# Tuning a nanobody against a TNase-like domain

The starting design is a nanobody modelled against a largely helical surface of a TNase-like domain-containing protein from Alphaproteobacteria. All structures and binding outcomes here come from prediction, not measurement.

Target: MGRGTCVIDGDTIIVEREHIRIANIDAPEIGHPKCDAERRLGLVAKRRLAALMASGEIEISRGDPVNGRKKDRYGRTLATIYVDGIDVGETLVGEELARPWRGRREPWCN

Starting nanobody: EVQLVESGGGLVQPGRSLTLSCAASGFSISGLLVTWYRQAPGKQRELVAFILDDYTTYADSVKGRFTISRDNAKNSIYLQMNSLRPEDTALYYCAAIELLGPDSVDTKKYWGQGTQVTVSS

Here is the predicted structure of the unmutated complex.
């Protein structure tokens, strides 16, 4: 785990032992996918997020920008992640590797 | 020597096609995340397409016209550009990123010098 930072999946990272959930996006599941296509896409999203985070200077803006919550129900820190000033969550959404969070999880399977 | 080299650029008329290639030497392109970028004078660099394994994605402005592909045997990545428009004029270059572990953000990065594409009457 290099430099205290790990990427767990397309919307979850660990920084200096802090578990961070990227606010306002939903990435395909790797651990408990509903279908193999979801697992495969989740692995791509994970690798893409890692590549994005490696590409520049990271800034973490803690707190859900929509509602101000600090942590989710699992105790993970809600945050927006920027690399060289660009929101990585928005990048993943634009690349179809994540979706905007709209209050509920949407299906990745047909 | 370790390098990425782009080729296939040139001056073409609108509506025509070009194929760009990105050839790696000194390292294997297999399994790496490879991105085509472009930058026009006075504009910010923009992502055109990327490929990782069998997954491909494209900027909205090129969807349906451009296709990225990988040939591991030739250690190369290609960008097929159809129905070219004047706004596609830019320096096109590829970049490859090798992750140094499955959960790691440590990388080895490879950059090309770019190939010019000019679409003009």
């Amino acid at each position: 785990m290099g430099r205290g930072t790990c990427v767990i999946d397309g919307d979850t990272i660990i920084v200096e032992r802090e578990h961070i959930r990227i606010a306002n996006i939903d990435a395909p599941e790797i651990g408990h996918p509903k279908c193999d296509a979801e697992r495969r896409l989740g692995l791509v999203a994970k690798r893409r997020l890692a590549a994005l985070m490696a590409s520049g200077e990271i800034e973490i803006s803690r707190g859900d920008p929509v509602n101000g919550r600090k942590k989710d129900r699992y105790g993970r820190t809600l945050a927006t992640i920027y690399v060289d000033g660009i929101d990585v969550g928005e990048t993943l959404v634009g690349e179809e590797l994540a979706r905007p969070w709209r209050g509920r999880r949407e299906p990745w399977c047909n | 020597e370790v390098q990425l080299v782009e080729s296939g650029g040139g001056l073409v008329q609108p509506g025509r096609s070009l194929t760009l290639s990105c050839a790696a030497s000194g390292f294997s392109i297999s399994g790496l995340l490879v991105t085509w970028y472009r930058q026009a004078p006075g504009k910010q660099r923009e992502l055109v397409a990327f490929i990782l394994d069998d997954y491909t994605t494209y900027a909205d402005s090129v969807k349906g016209r451009f296709t990225i592909s990988r040939d591991n045997a030739k250690n190369s990545i290609y960008l097929q550009m159809n129905s070219l428009r004047p706004e596609d004029t830019a320096l096109y270059y590829c970049a490859a990123i090798e992750l140094l572990g499955p959960d790691s953000v440590d990388t080895k990065k490879y950059w090309g010098q770019g190939t010019q594409v000019t679409v003009s009457s």

Numbering runs sequentially along each chain, without an antibody scheme. Residues belong to the nanobody unless marked as the target's.

In CDR1, the G31 backbone hydrogen-bonds to target R47, and L33 rests on target R48. CDR2 uses F50, L52, Y55 and T57 to cover target L41, V44, R47, R48, E95 and L97. CDR3 runs across target A50, A51 and A54 and reaches the target strand carrying T5 and V7. This is our first working design.

## Design 1: V105→S

V105 in CDR3 sits against target T5 and A50. The serine variant is predicted to associate far less readily than the working design. It has no reliable pose, but a likely cost is removing nonpolar contact with nothing to replace it. Valine stays.

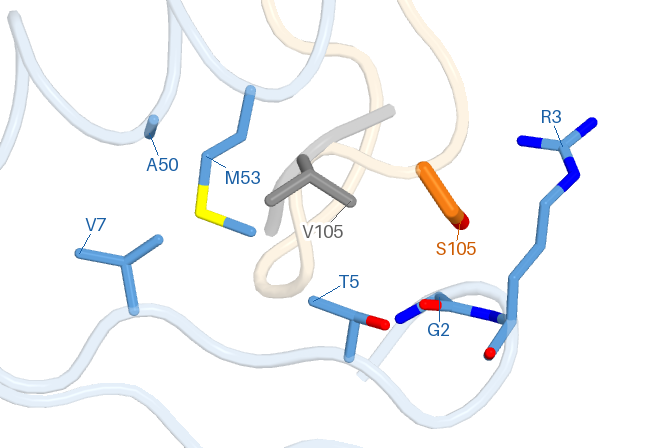
V105→S laid onto the earlier pose near target T5 and A50, with the old side chain gray, the new one orange and target residues blue. Here and below, any dashes link polar atoms that lie close in one sampled model; the text counts only contacts that most of the models share.

## Design 2: G31→E and L52→Q

G31 bonds to target R47 through its backbone, while L52 lies against target V44 and R47. The prediction flags a possible affinity loss, so the pair is dropped. Without a trustworthy pose, and with both changes made together, neither can be singled out.

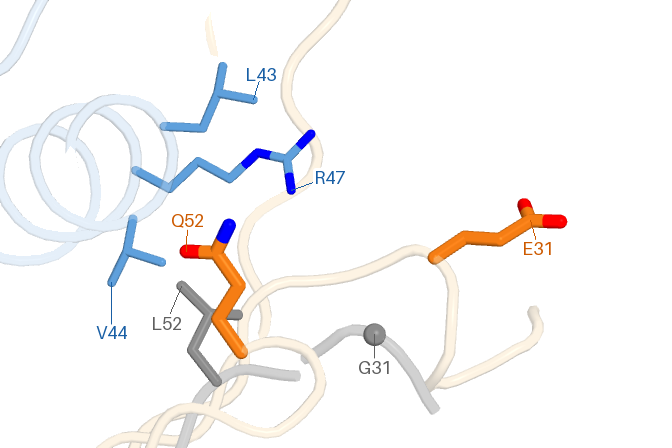
G31→E and L52→Q beside target L43, V44 and R47.

## Design 3: D106→S

D106 in CDR3 only grazes target G2 and R3. Judged against the working design, serine gives diminished predicted binding and is not kept. The pose is uncertain, and such light contacts explain little, though attraction between aspartate and the target arginine may contribute.

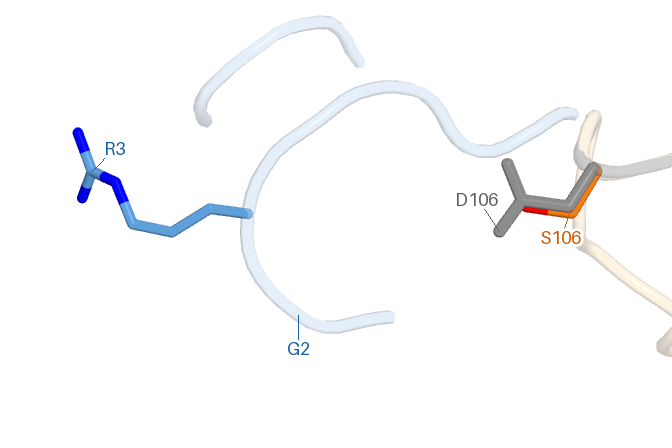
D106→S near target G2 and R3.

## Design 4: D53→K and I97→L

D53 in CDR2 brushes target R47, and I97 in CDR3 rests on target A51. This variant is expected to associate far less readily and is discarded. No clear pose emerges. Lysine could repel the arginine, or leucine's different branching could spoil the fit, but the effects cannot be separated.

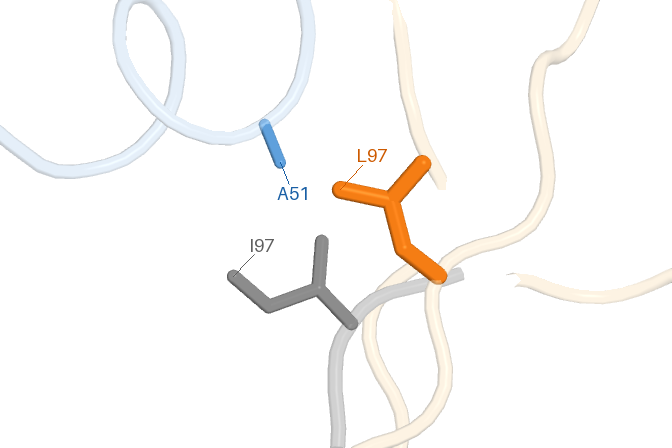
The I97→L mutation beside target A51.

## Design 5: L52→Y

L52 in CDR2 contacts target V44 and R47. Tyrosine is flagged for a large predicted affinity loss, so leucine remains. The variant cannot be placed reliably; perhaps a rigid ring with a polar tip fits this spot on the helix poorly.

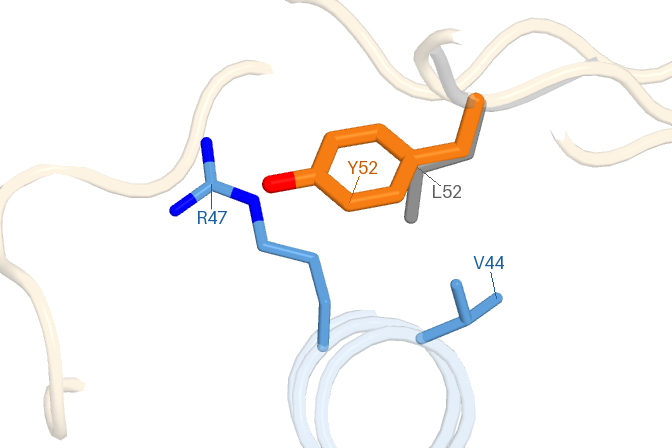
L52→Y with target V44 and R47.

## Design 6: Y55→H

Y55 in CDR2 sits among target L41, V44 and L97 and hydrogen-bonds to the backbone of target E95. Compared with the working design, histidine confers improved predicted binding, and it is carried forward.

H55 keeps the same partners, so the contacts alone do not explain the gain. Its smaller ring may satisfy the hydrogen bond with less crowding.

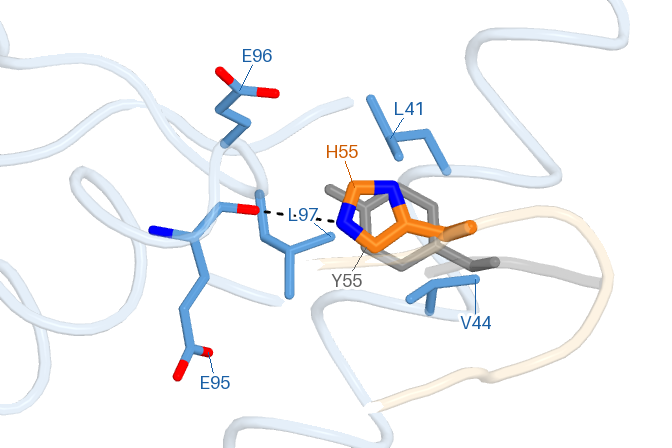
Y55→H among target L41, V44, E95 and L97.

## Design 7: D54→Q

In the new working design, D54 of CDR2 forms a salt bridge with target R40. The glutamine variant associates less readily in the prediction and is set aside.

Q54 finds no stable partner, H55 leaves target L41, and T57 loses its hydrogen bond to the target E95 backbone. Removing negative charge near an arginine is a plausible cause.

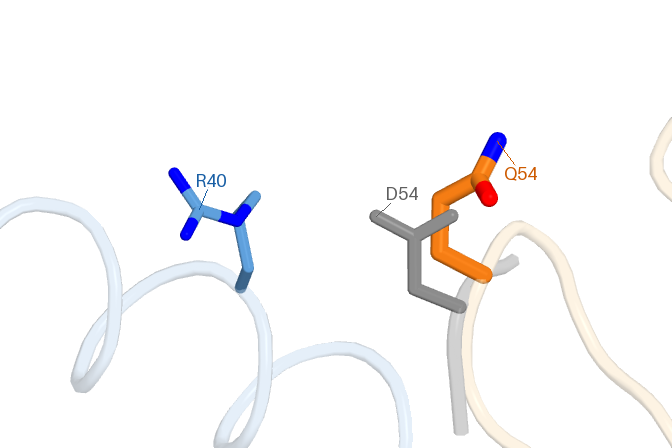
D54→Q near target R40.

## Design 8: T57→R

T57 in CDR2 leans on target E95 and hydrogen-bonds to its backbone. The computed result points to a large affinity loss, and threonine stays. There is no dependable pose. Although arginine complements glutamate's charge, it may be too long for this close approach.

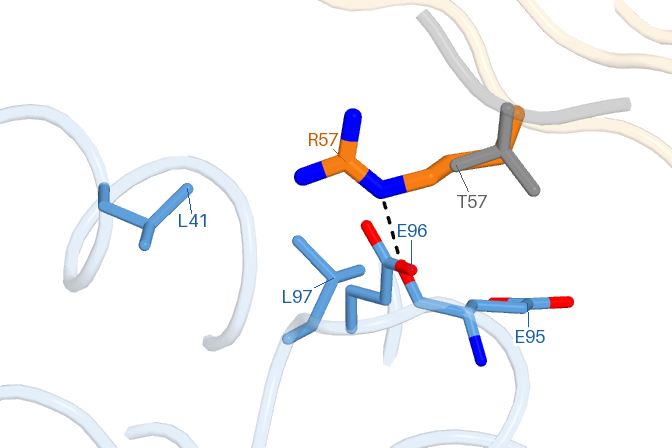
T57→R with target L41, E95, E96 and L97.

## Design 9: L52→Q

L52, still against target V44 and R47, now becomes glutamine alone. Relative to the working design, predicted binding is greatly diminished, so the mutation is dropped. The pose is unresolved, but a polar amide is probably a poor partner for valine and the hydrocarbon stem of arginine.

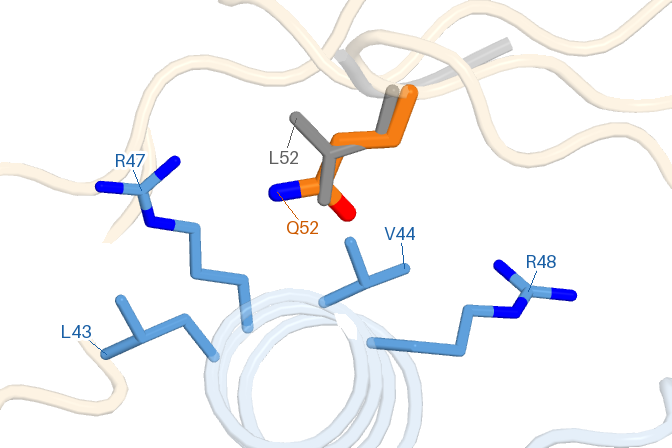
L52→Q beside target V44, R47 and R48.

## Design 10: D103→K

D103 in CDR3 makes a backbone-to-backbone hydrogen bond with target V7 and a salt bridge with target K46. The variant is predicted to associate far less readily and is rejected. It has no convincing pose. Charge reversal presumably turns attraction to target K46 into repulsion.

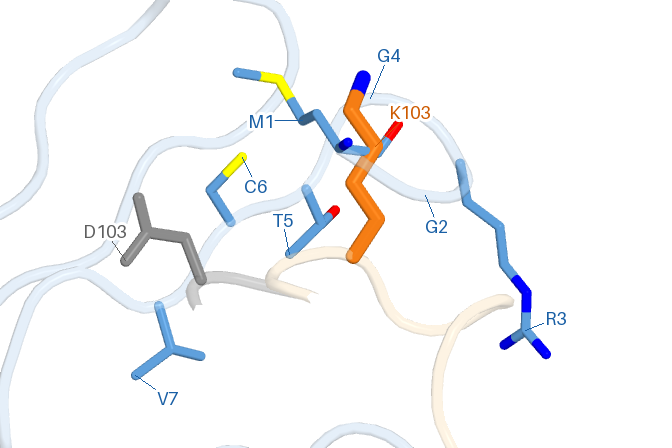
D103→K laid onto the earlier pose, alongside target M1 through V7.

## Design 11: P102→E and K109→V

In CDR3, the P102 backbone hydrogen-bonds to target K46, and K109 bonds to the backbone of target A54. Modelling flags a possible affinity loss, and neither mutation is kept.

E102 only skims target K46, V109 has no lasting contact, and H55 loses target L41. Either missing hydrogen bond could matter.

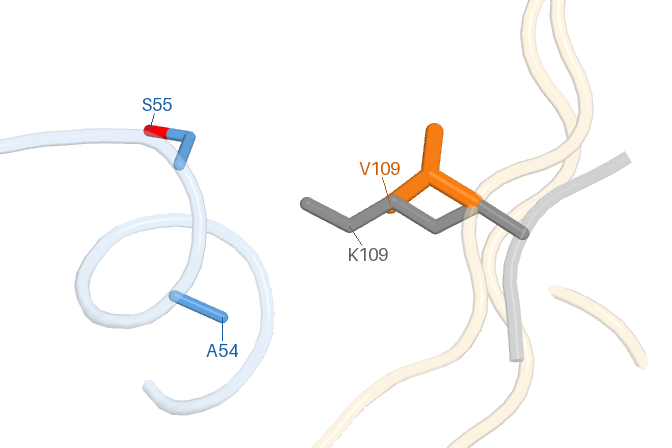
The K109→V mutation near target A54 and S55.

## Design 12: D54→E

This lengthens D54, the salt-bridge partner of target R40, by one carbon. Judged against the working design, predicted binding is about unchanged, so aspartate stays.

E54 just brushes target R40, and H55 and T57 lose the same contacts as in design 7. Since glutamate is tolerated and glutamine is not, negative charge may matter more than an exact salt bridge.

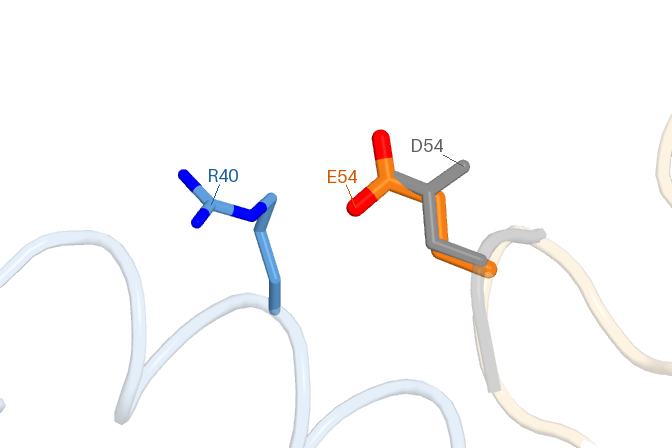
D54→E near target R40.

## Design 13: D103→S

D103 pairs with the target V7 backbone and with the charge of target K46. The serine variant is expected to associate less readily and is not retained.

S103 preserves the backbone bond but offers target K46 only a hydrogen bond. The order of aspartate, then serine, then lysine suggests a preference for negative charge in this pose.

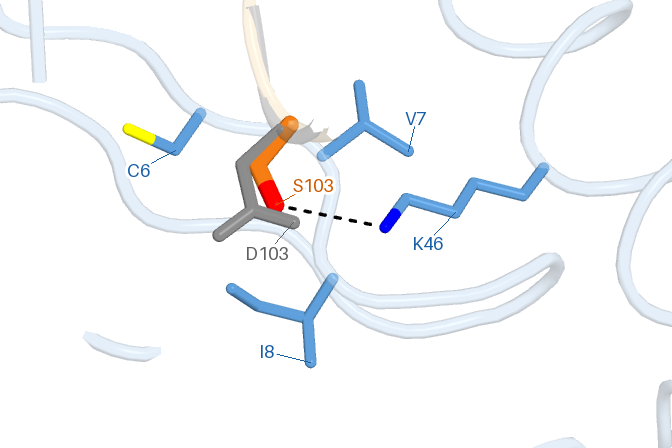
D103→S with target V7 and K46.

## Design 14: S104→D

S104 in CDR3 makes only glancing contact with target A50. The prediction flags a large affinity loss, leaving the working design unchanged.

D104 lightly touches target M1, T5 and C6. F50 trades target E95 for target V44 and L97, K109 settles against target A54, and H55 loses target L41 and L97. A carboxylate may be costly to strip of water here without a firm partner.

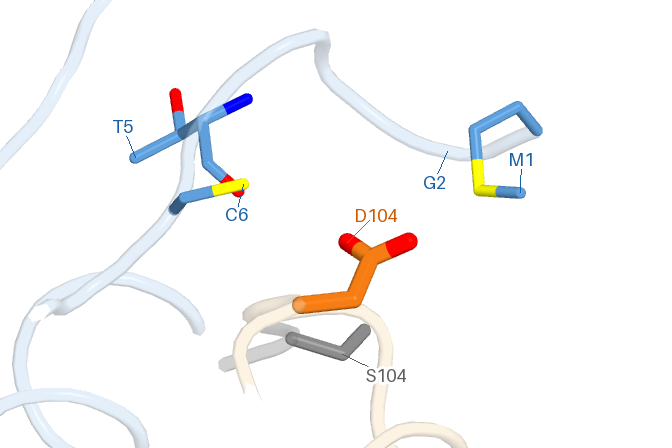
S104→D beside target M1, T5 and C6.

## Design 15: T57→G and D103→F

T57 engages target E95, while D103 holds target V7 and K46. Against the working design, the pair confers sharply diminished predicted binding and is dropped. No reliable pose results. Glycine removes a contacting side chain and phenylalanine removes a charge, so either or both could be responsible.

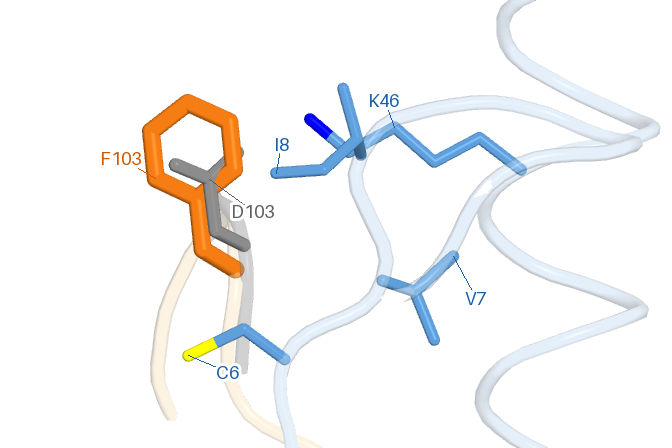
The D103→F mutation near target V7 and K46.

## Design 16: L99→F

L99 in CDR3 lies on target R47 and A50. The phenylalanine variant is predicted to associate more readily and becomes the working design, with H55 retained.

F99 keeps both contacts and adds target A51, while I97 gives up that alanine and D53 loses a salt bridge to target R47. Small alanine side chains probably leave a flat patch that a ring covers well.

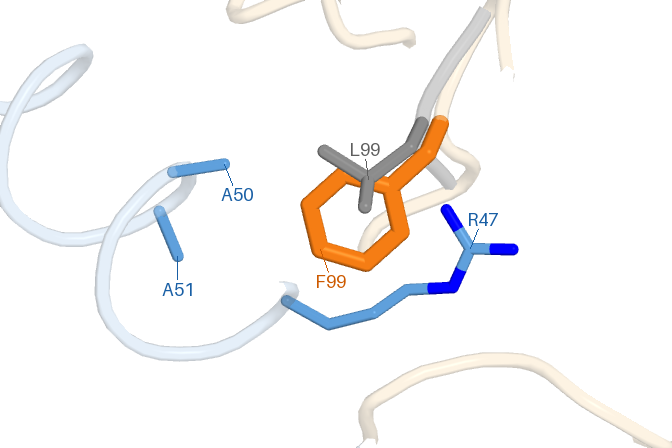
L99→F over target R47, A50 and A51.

## Design 17: L52→A and P102→Y

L52 touches target V44 and R47, and the P102 backbone bonds to target K46. The computed outcome is a possible affinity loss, so both are reverted.

A52 reaches only target V44. Y102 keeps the backbone bond and lies against target L43 and K46, while H55 gains contact with target E96 and a bond to the target E95 backbone. Shortening L52 may outweigh these additions, but neither mutation is tested alone.

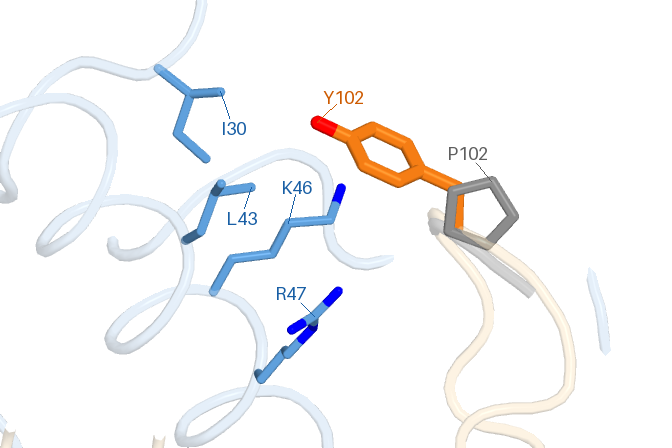
The P102→Y mutation with target I30, L43, K46 and R47.

## Design 18: S104→I and V105→S

S104 hardly meets target A50, whereas V105 sits on target T5 and A50. Judged against the working design, the pair improves predicted binding, and both are carried forward.

The pose shifts. I104 nestles against target T5, A50 and M53 and forms a backbone-to-backbone hydrogen bond with target T5, while S105 has no persistent contact. G31 and L33 gain contacts with target R47, and framework L47 meets target E95. H55 loses target L97, F99 loses target R47, and P102 loses its bond to target K46.

V105→S alone was strongly unfavorable in design 1, which suggests that isoleucine takes over valine's nonpolar role. S104→I is never tried alone, however, so the gain belongs to the pair.

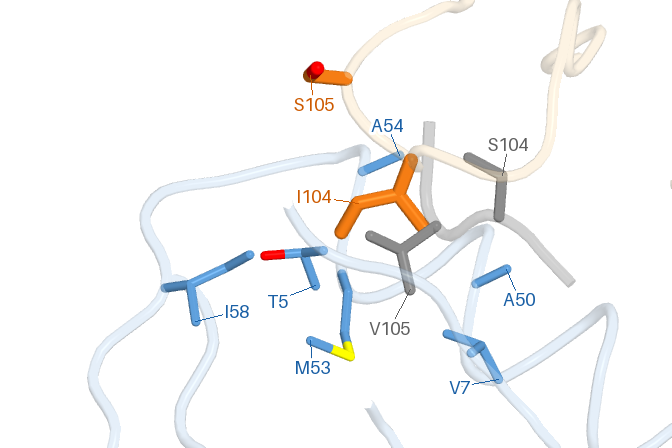
S104→I and V105→S near target T5, A50 and M53, with the old binder laid onto the new pose.

## Design 19: T57→S

T57 still rests against target E95. The serine variant is predicted to associate less readily, so threonine remains.

S57 scarcely reaches target E95. H55 regains target L97, but L33, L47 and F50 lose target R47, E95 and V44, respectively. Threonine's methyl group may help seat this side of the interface.

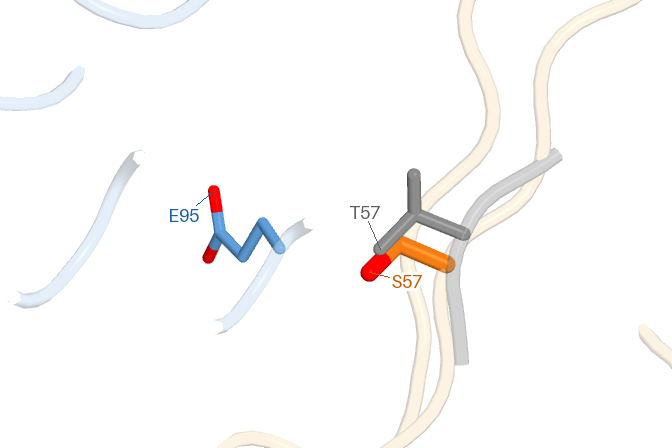
T57→S beside target E95.

## The final design and what this target wants

The best design carries Y55→H, L99→F, S104→I and V105→S. It is predicted to bind far better than the start, with a confidently modelled interface.

Final nanobody: EVQLVESGGGLVQPGRSLTLSCAASGFSISGLLVTWYRQAPGKQRELVAFILDDHTTYADSVKGRFTISRDNAKNSIYLQMNSLRPEDTALYYCAAIEFLGPDISDTKKYWGQGTQVTVSS

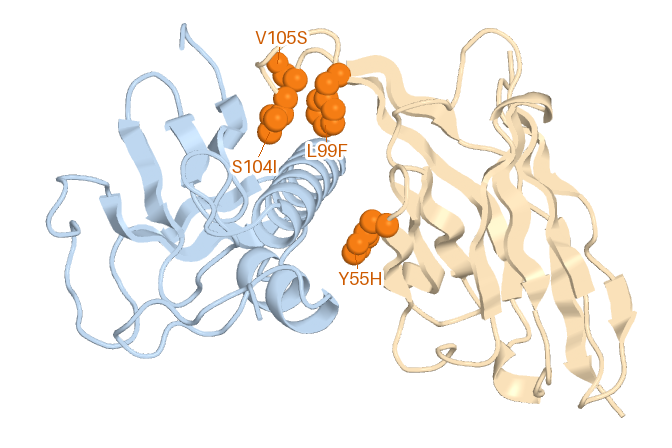
The final complex, with the target pale blue, the nanobody pale orange and side chains that differ from the start as orange spheres.

The predictions favor nonpolar CDR3 coverage of target A50, A51, M53 and A54. That means an aromatic ring at 99 and a branched hydrophobic residue beside target T5, best supplied here by I104 paired with S105. In CDR2, they favor leucine at 52 and histidine at 55 over target V44, with threonine at 57 against target E95. L33 and F50 cover target R48, K109 bonds to the target A54 backbone, and framework K63 forms a salt bridge with target E96.

They also favor keeping acidic residues at 54, 103 and 106, although these were tested before the pose shifted and D103 ends up against target G4. The changes to avoid, on these predictions, are glutamine or tyrosine at 52, a longer or trimmed side chain at 57, positive charge at 103, negative charge at 104, and removing V105 without a hydrophobic replacement next door.